The target was an archaeal protein containing a YgjP-like metallopeptidase domain. Its binding site spanned helices, strands and loops, and presented a mixture of aromatic, aliphatic and charged side chains.

Target sequence: MTPDEVHELVSRWAKELGVYPKRVRFQKMKYKWASASSKGTLTFSVDILELPYEVVEYIVVHELIHIKVGSPRHNRLFRALLSSYIPDWQALQRELMSYSSPGGIQE

Starting minibinder, 77 residues: DEEDEDEDEEDRARRRRERRALRRFRRFARRLERRFGREFSLRQLIRRFRRRFGPGLADPLAAALLYLNPDDEDEED

Modelled complex:
């Protein structure tokens, strides 16, 4: 994926969720895939650009819901919203944590 | 009502597990990189962490790696 494709995902899902992120940026992040500030800044690790489209889409929606709820917590409200927009999010989260598919696990 | 109070307690416990998993992951990652004298990618660190500590820590860690960060604007633009 390219940064422009991630910007498009953010724009489309921001409208769908009714949130308005202030800015989107990419950084080399060592201990995170992404983060969202309470001021509306979305920061994505450059490492997400190597992930499958549907996994990146999940990451984008995940961070936008944090902005929508206004909380860093993964409480019932967060999980309910996430499930309504990305029903398979738990499978995508597992893929994210084990993303070195059986065919490509050698590094 | 009573469900709300139970949810608040569960929510706090979930947050504690996420913070604990992230602390353990960061400590593990720093030790690993110091031992081998090089940096590892996030995927490499996650894979090694899961192998050492088991998949049972993976769920709270996964959430912590997608975490809202309130401290990211401490400089002027």
């Amino acid at each position: 994926m390219t940064p422009d494709e991630v910007h498009e995902l953010v724009s489309r899902w921001a409208k769908e969720l009714g949130v308005y992120p202030k800015r989107v940026r990419f950084q080399k992040m060592k201990y995170k895939w992404a983060s969202a500030s309470s001021k509306g800044t979305l920061t994505f690790s450059v490492d997400i650009l190597e992930l499958p489209y549907e996994v990146v889409e999940y990451i984008v929606v995940h961070e936008l819901i944090h902005i929508k709820v206004g909380s860093p917590r993964h409480n019932r409200l967060f999980r309910a919203l996430l499930s309504s927009y990305i029903p398979d999010w738990q499978a995508l989260q597992r893929e994210l944590m084990s993303y070195s598919s059986p065919g490509g696990i050698q590094e | 009502d009573e469900e709300d109070e139970d949810e608040d307690e569960e929510d706090r416990a979930r947050r504690r597990r996420e913070r604990r998993a992230l602390r353990r992951f960061r400590r593990f990652a720093r030790r690993l990189e110091r031992r081998f004298g090089r940096e590892f990618s996030l995927r490499q660190l996650i894979r090694r962490f899961r192998r050492r500590f088991g998949p049972g820590l993976a769920d709270p860690l996964a959430a912590a790696l997608l975490y809202l960060n309130p401290d990211d604007e401490d400089e002027e633009d």

The binder's first helix ran from a basic region around target Arg73 and Arg79 to target Tyr31, while its second and third helices met target Trp33 and Met97. All structures and changes in binding described here were computed, and none was tested by experiment. Each candidate introduced mutations into the baseline, the best binder design up to that point.

## Candidate 1: Leu65Met

Leu65Met was predicted to bind better and became the baseline. Like the leucine, this third-helix methionine lay against target Tyr31, Lys32 and Trp33 and shared a backbone hydrogen bond with Trp33. It added a backbone bond to target Ala34, so the flexible, unbranched side chain may have let the main chains fit more closely.

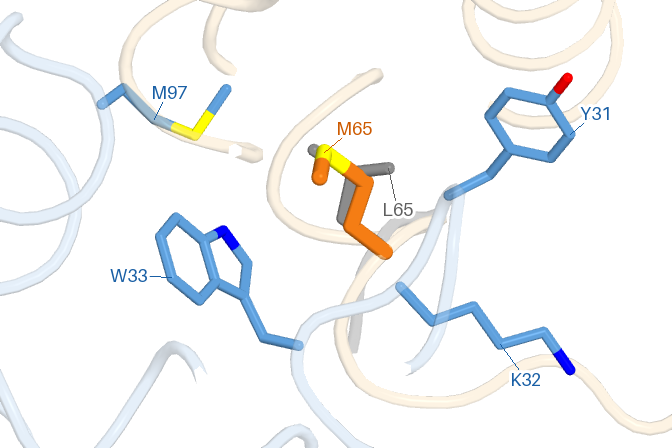
Leu65Met beside target Tyr31, Lys32, Trp33 and Met97, with the old side chain gray, the new one orange and target residues blue. In every panel, a dashed line is a polar contact in that particular model; only those that persist from model to model count as bonds in the text.

## Candidate 2: Leu22Phe/Leu42Lys

Leu22Phe/Leu42Lys came out ahead in the prediction, and both mutations were kept. In the first helix, Leu22 had only grazed target Tyr31, whereas phenylalanine packed against it and target Lys32. In the second helix, Lys42 retained the leucine's contact with target Tyr31 and Trp33, formed a salt bridge with target Asp47, and hydrogen-bonded to the target backbone at Met29 and Lys32. Lysine's hydrocarbon stem and charged tip seemed well suited to this mixed surface, though neither mutation was tried alone.

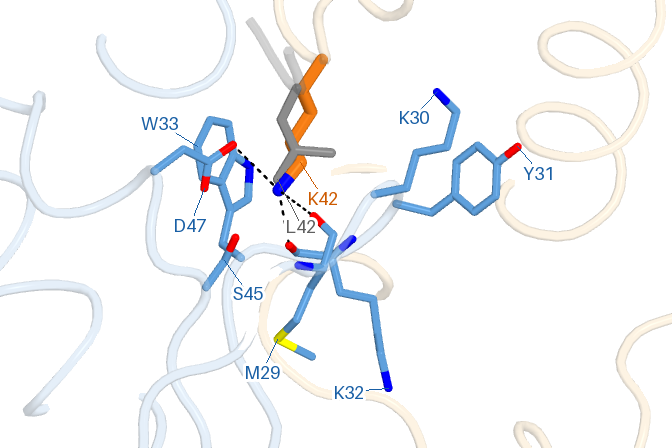
Leu42Lys among target Met29, Tyr31, Lys32, Trp33 and Asp47.

## Candidate 3: Tyr67Leu

Tyr67Leu was predicted to be neutral, leaving the baseline unchanged. From the loop after the third helix, tyrosine had touched target Ser35, Ala36, Glu63, His66 and Pro72 and hydrogen-bonded to the Ala36 backbone. Leucine reached only target Pro72 and His74. New contacts elsewhere, including binder Ile46 against target Trp33, may have offset the loss.

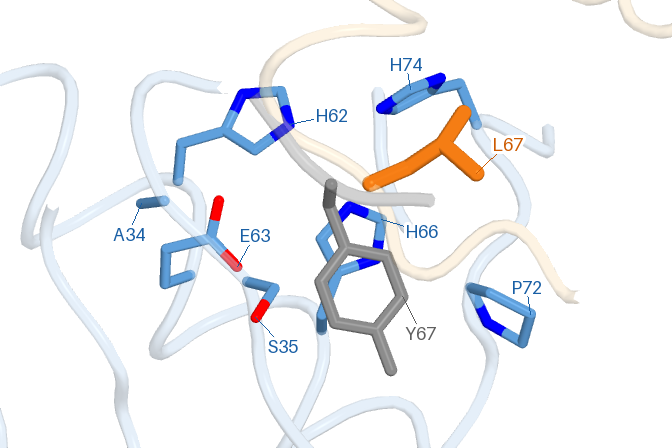
Tyr67Leu near target Ser35, Glu63, His66, Pro72 and His74.

## Candidate 4: Ala63Ser

Ala63Ser was predicted to be harmless but offered no gain and was not kept. The third-helix alanine had rested on target His74, while the more polar serine only brushed it and target Gln93. Binder Tyr67 lost its bond to target Ala36, but binder Ile46 and Met65 gained packing, perhaps an even trade.

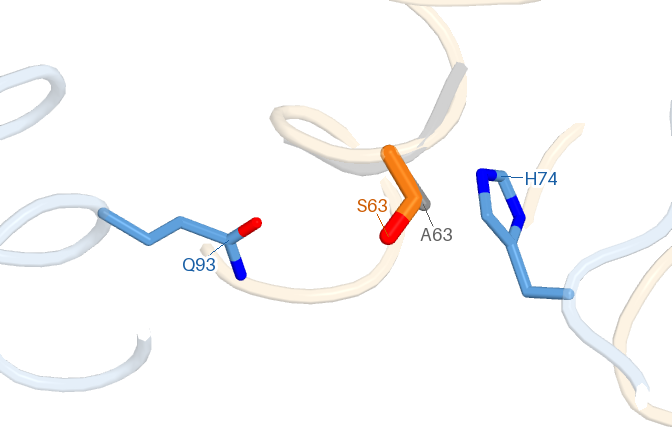
Ala63Ser with target His74 and Gln93.

## Candidate 5: Arg14Gln/Met65Gly

Arg14Gln/Met65Gly was predicted to bind far worse and was discarded. Arg14, in the first helix, had lain along target His74 and Arg79, and glutamine found no lasting contact. Gly65 gave up the methionine's packing against target Trp33 and Met97 and its backbone bond to Trp33, and the binder shifted on the target. Glycine leaves a gap and tends to loosen helices, but either mutation could have caused the decline.

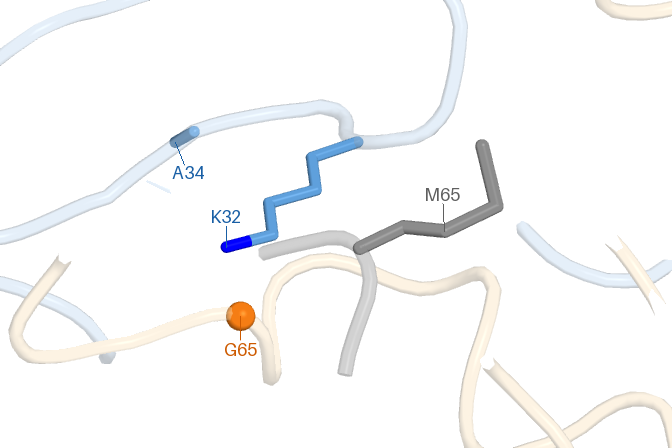
Met65Gly near target Lys32 and Ala34, with the old binder superimposed on the new pose.

## Candidate 6: Ile46Lys/Tyr67Val

Ile46Lys/Tyr67Val came out behind in the prediction and was dropped. Lys46, in the second helix, kept the isoleucine's contact with target Met97, reached target Trp33 and hydrogen-bonded to the backbone of target Leu96. The short Val67 lost the tyrosine's broad packing and its bond to target Ala36, while binder Leu66 came away from target Trp33. The cost may have lain in the loop, in placing a charge beside nonpolar residues, or in both.

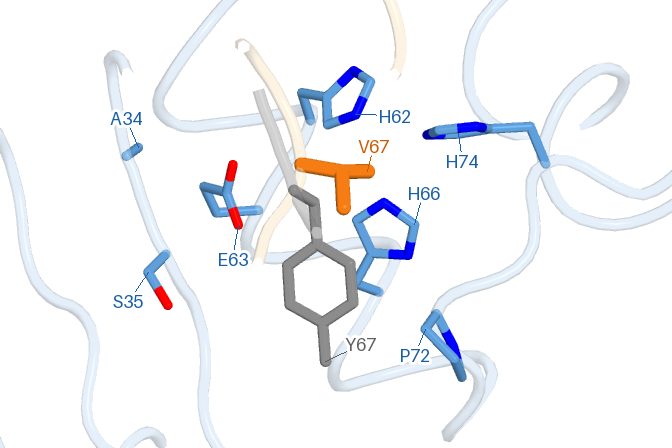
Tyr67Val near target Ala34, Ser35, Glu63, His66 and Pro72.

## Candidate 7: Glu33Asp/Leu61Ile

Glu33Asp/Leu61Ile was predicted to be strongly deleterious, so the baseline stood. Asp33 in the first helix preserved the salt bridge to target Lys30, and Ile61 in the third still met target Met97. The binder's placement shifted, but the contacts did not explain so large a loss from such conservative mutations.

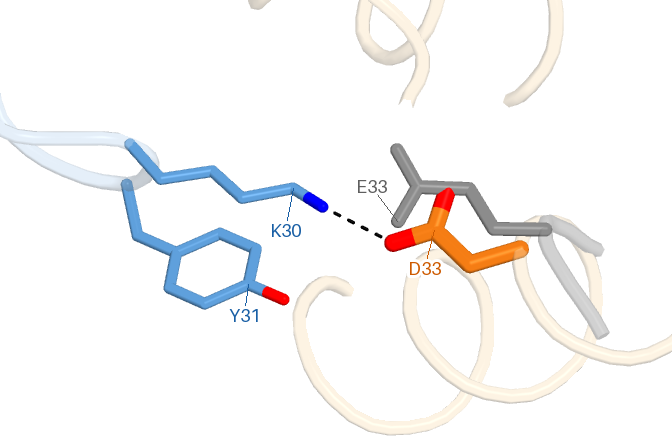
Glu33Asp beside target Lys30 and Tyr31.

## Candidate 8: Glu18Gln/Leu45Trp

Glu18Gln/Leu45Trp was predicted to be harmful and was set aside. Gln18, in the first helix, kept the hydrogen bond to target His74, but neither it nor binder Arg14 still packed against that ring. In the second helix, Trp45 covered target Lys30 and Tyr31, which leucine had scarcely reached. Removing a negative charge near a basic region, or accommodating a bulky ring, may have outweighed the added contact.

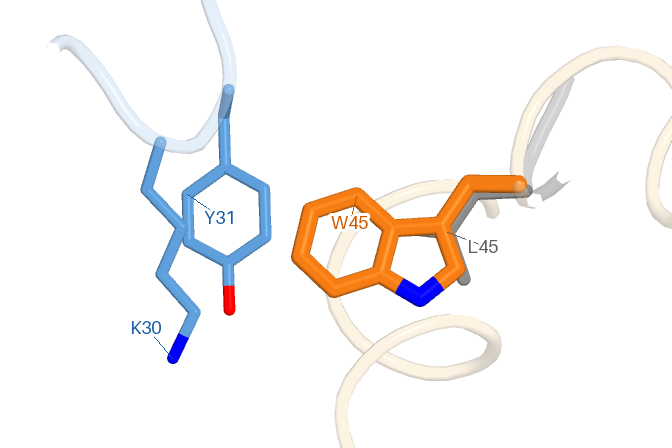
Leu45Trp beside target Lys30 and Tyr31.

## Candidate 9: Arg50Gln/Asp77Met

Arg50Gln/Asp77Met was predicted to be beneficial, and the pair entered the baseline. Position 50, in the second helix, only skimmed the target near Met97 before and after, and terminal position 77 made no persistent contact in either form. Elsewhere, binder Ile46 gained packing against target Trp33, and binder Tyr67 lost its hold on target Ala36. These contacts offered no clear explanation for the improvement.

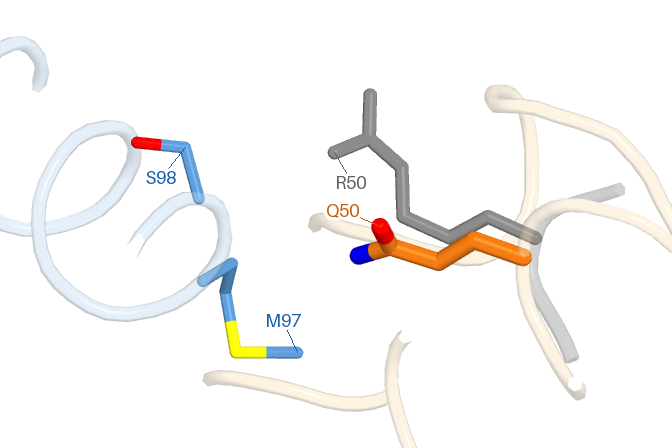
Arg50Gln near target Met97 and Ser98.

## Candidate 10: Tyr67Gln

Tyr67Gln was predicted to bind better and was carried forward. By this stage, the tyrosine rested only on target His74. Glutamine restored the hydrogen bond to the backbone of target Ala36 and fitted against target Ala36, His66 and Pro72. A slender side chain ending in an amide plausibly offered a combination of reach and hydrogen bonding that leucine and valine lacked, with less bulk than tyrosine.

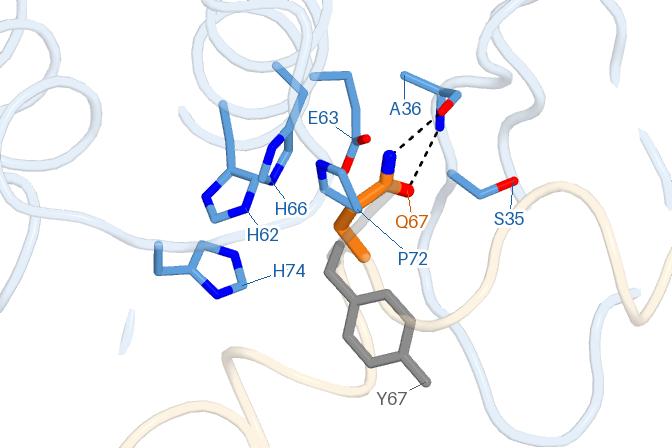
Tyr67Gln among target Ser35, Ala36, His66, Pro72 and His74.

## Candidate 11: Asp11Tyr/Ala62Gln

Asp11Tyr/Ala62Gln came out far behind in the prediction and was rejected. In the first helix, Asp11 had touched target Asn75 and formed a salt bridge with target Arg79. Tyrosine lay against target Pro72 and Arg73 instead, and binder Glu18 lost its bond to target His74. In the third helix, Gln62 added target Leu96 to the alanine's contacts with target Gln93 and Met97. Lost polar pairing and crowding at position 62 were both possible causes.

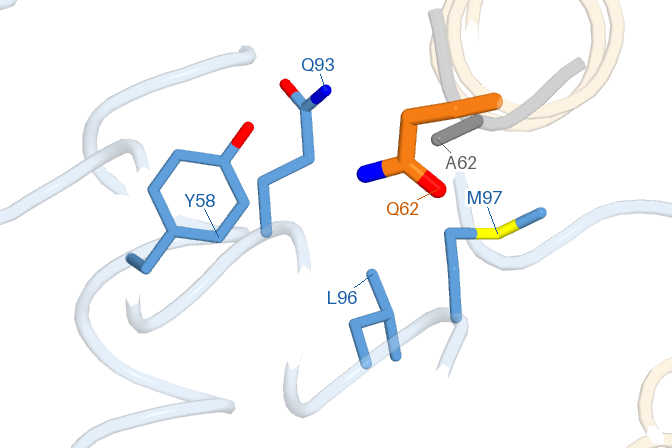
Ala62Gln among target Tyr58, Gln93, Leu96 and Met97.

## Candidate 12: Arg43Met

Arg43Met was predicted to bind worse and was not adopted. The second-helix arginine had made only glancing contact with target Tyr99 and Ser100, whereas methionine settled against target Trp33 and Tyr99. Binder Gln67 lost contact with target Pro72, so the new packing may have disturbed the fit elsewhere, although the cause remained unclear.

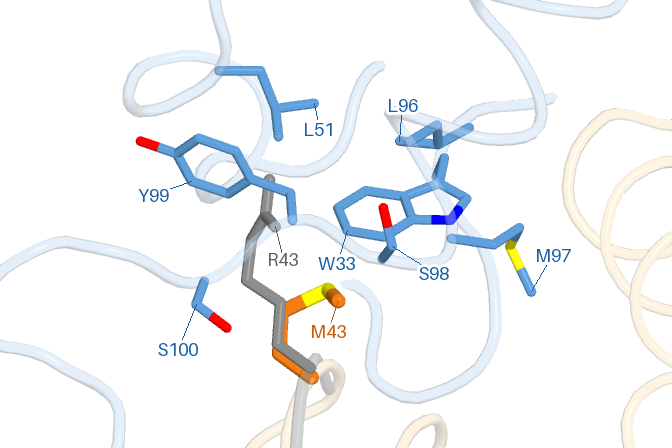
Arg43Met near target Trp33, Tyr99 and Ser100.

## Candidate 13: Arg14Gln/Leu61Tyr

Arg14Gln/Leu61Tyr was predicted to be very harmful, and the baseline was retained. Gln14 again lost the arginine's packing with target His74 and Arg79, while the larger Tyr61 hardly engaged target Met97, where leucine had rested. A second large decline involving Arg14Gln suggested that the arginine mattered, but position 61 had also changed in an earlier large decline.

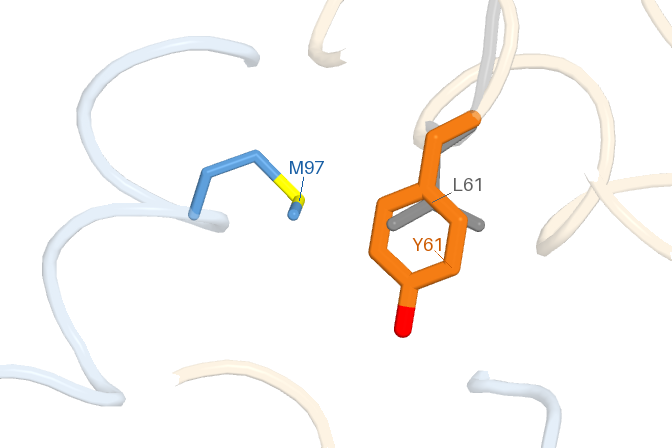
Leu61Tyr beside target Met97.

## Candidate 14: Arg43Ser

Arg43Ser came out about level in the prediction and was not kept. Serine exchanged the arginine's faint contact with target Tyr99 and Ser100 for an equally faint one with target Trp33. The arginine thus appeared dispensable, implying that the earlier penalty came from introducing methionine rather than from removing the charge.

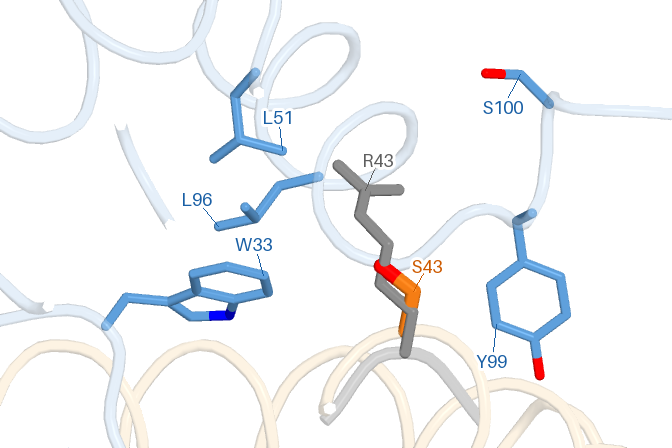
Arg43Ser near target Trp33, Tyr99 and Ser100.

## Candidate 15: Glu7Asp

Glu7Asp was predicted to be neutral, and glutamate stayed in the baseline. Both acids, near the start of the first helix, formed a salt bridge with target Arg76. That long, flexible partner could presumably accommodate the shorter side chain.

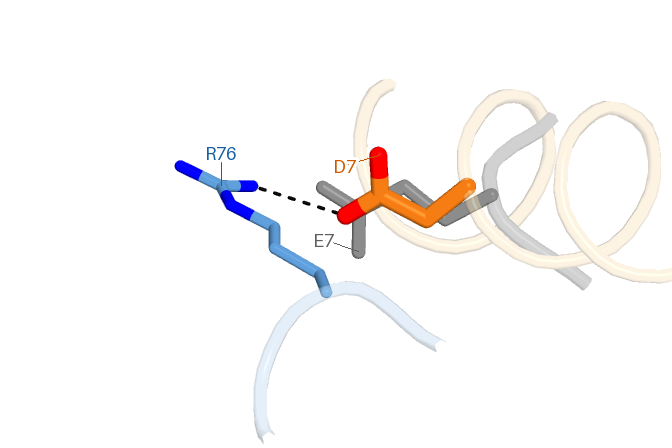
Glu7Asp with target Arg76.

## Candidate 16: Arg14Asp/Lys42Trp

Arg14Asp/Lys42Trp was predicted to bind much worse and was discarded. Asp14 turned a like-charge encounter with target Arg79 into a salt bridge, but lost the packing against it and target His74. Trp42 lay along target residues Lys30 to Trp33 and hydrogen-bonded to target Asp47, yet lacked the lysine's salt bridge and its bonds to target Ser45 and the Lys32 backbone. Losses at either position may have outweighed the new contacts.

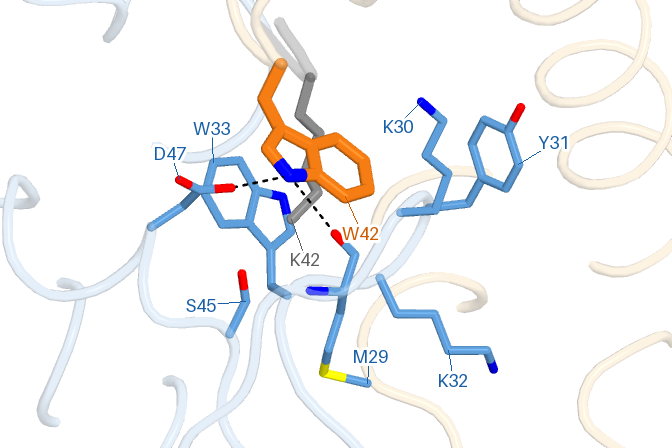
Lys42Trp among target Met29, Tyr31, Lys32, Trp33, Ser45 and Asp47.

## The final design

Candidate 10 was the best overall and was predicted to bind far better than the starting design, with a confidently modelled interface. It carried Leu22Phe/Leu42Lys/Arg50Gln/Leu65Met/Tyr67Gln/Asp77Met.

Final sequence: DEEDEDEDEEDRARRRRERRAFRRFRRFARRLERRFGREFSKRQLIRRFQRRFGPGLADPLAAAMLQLNPDDEDEEM

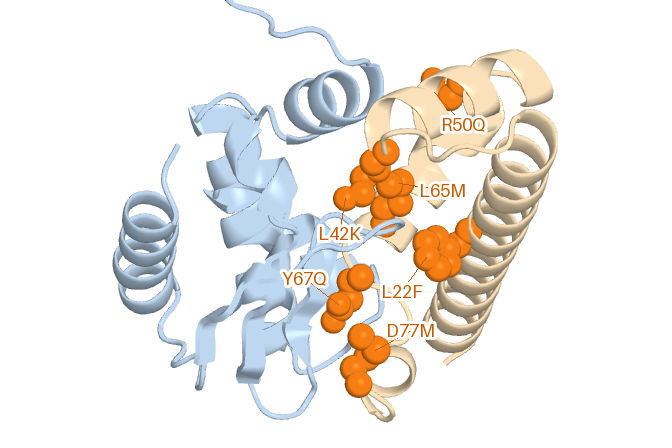
The final complex, with the target pale blue, the binder pale orange and side chains that differ from the start shown as orange spheres.

## What the target wanted from a binder

The predictions favored packing around target Tyr31, Trp33 and Met97, combined with hydrogen bonds to the target backbone. The clearest evidence, from single mutations, supported a flexible, nonpolar methionine at binder position 65 and a glutamine at 67 that reached target Ala36. An aromatic ring at 22 and a lysine at 42, facing target Asp47, were favored as a pair. So were Gln50 and Met77, for less evident reasons. Binder Ile46, Leu61, Ala62 and Leu66 supplied further nonpolar contact.

Along the target's basic region, the favored design kept acids at binder positions 7, 11 and 18, with either acid serving at 7. It also kept Arg14 despite the nearby positive charge. Every candidate that replaced it fell far behind in the prediction, though always with a second mutation.

The predictions argued against methionine at binder position 43, where arginine and serine both served. On the weaker evidence of paired mutations, they also discouraged glycine at 65, valine at 67, lysine at 46, bulkier residues at 11, 42, 45 and 62, and even conservative changes at 18, 33 and 61. Added contact alone did not reliably improve predicted binding.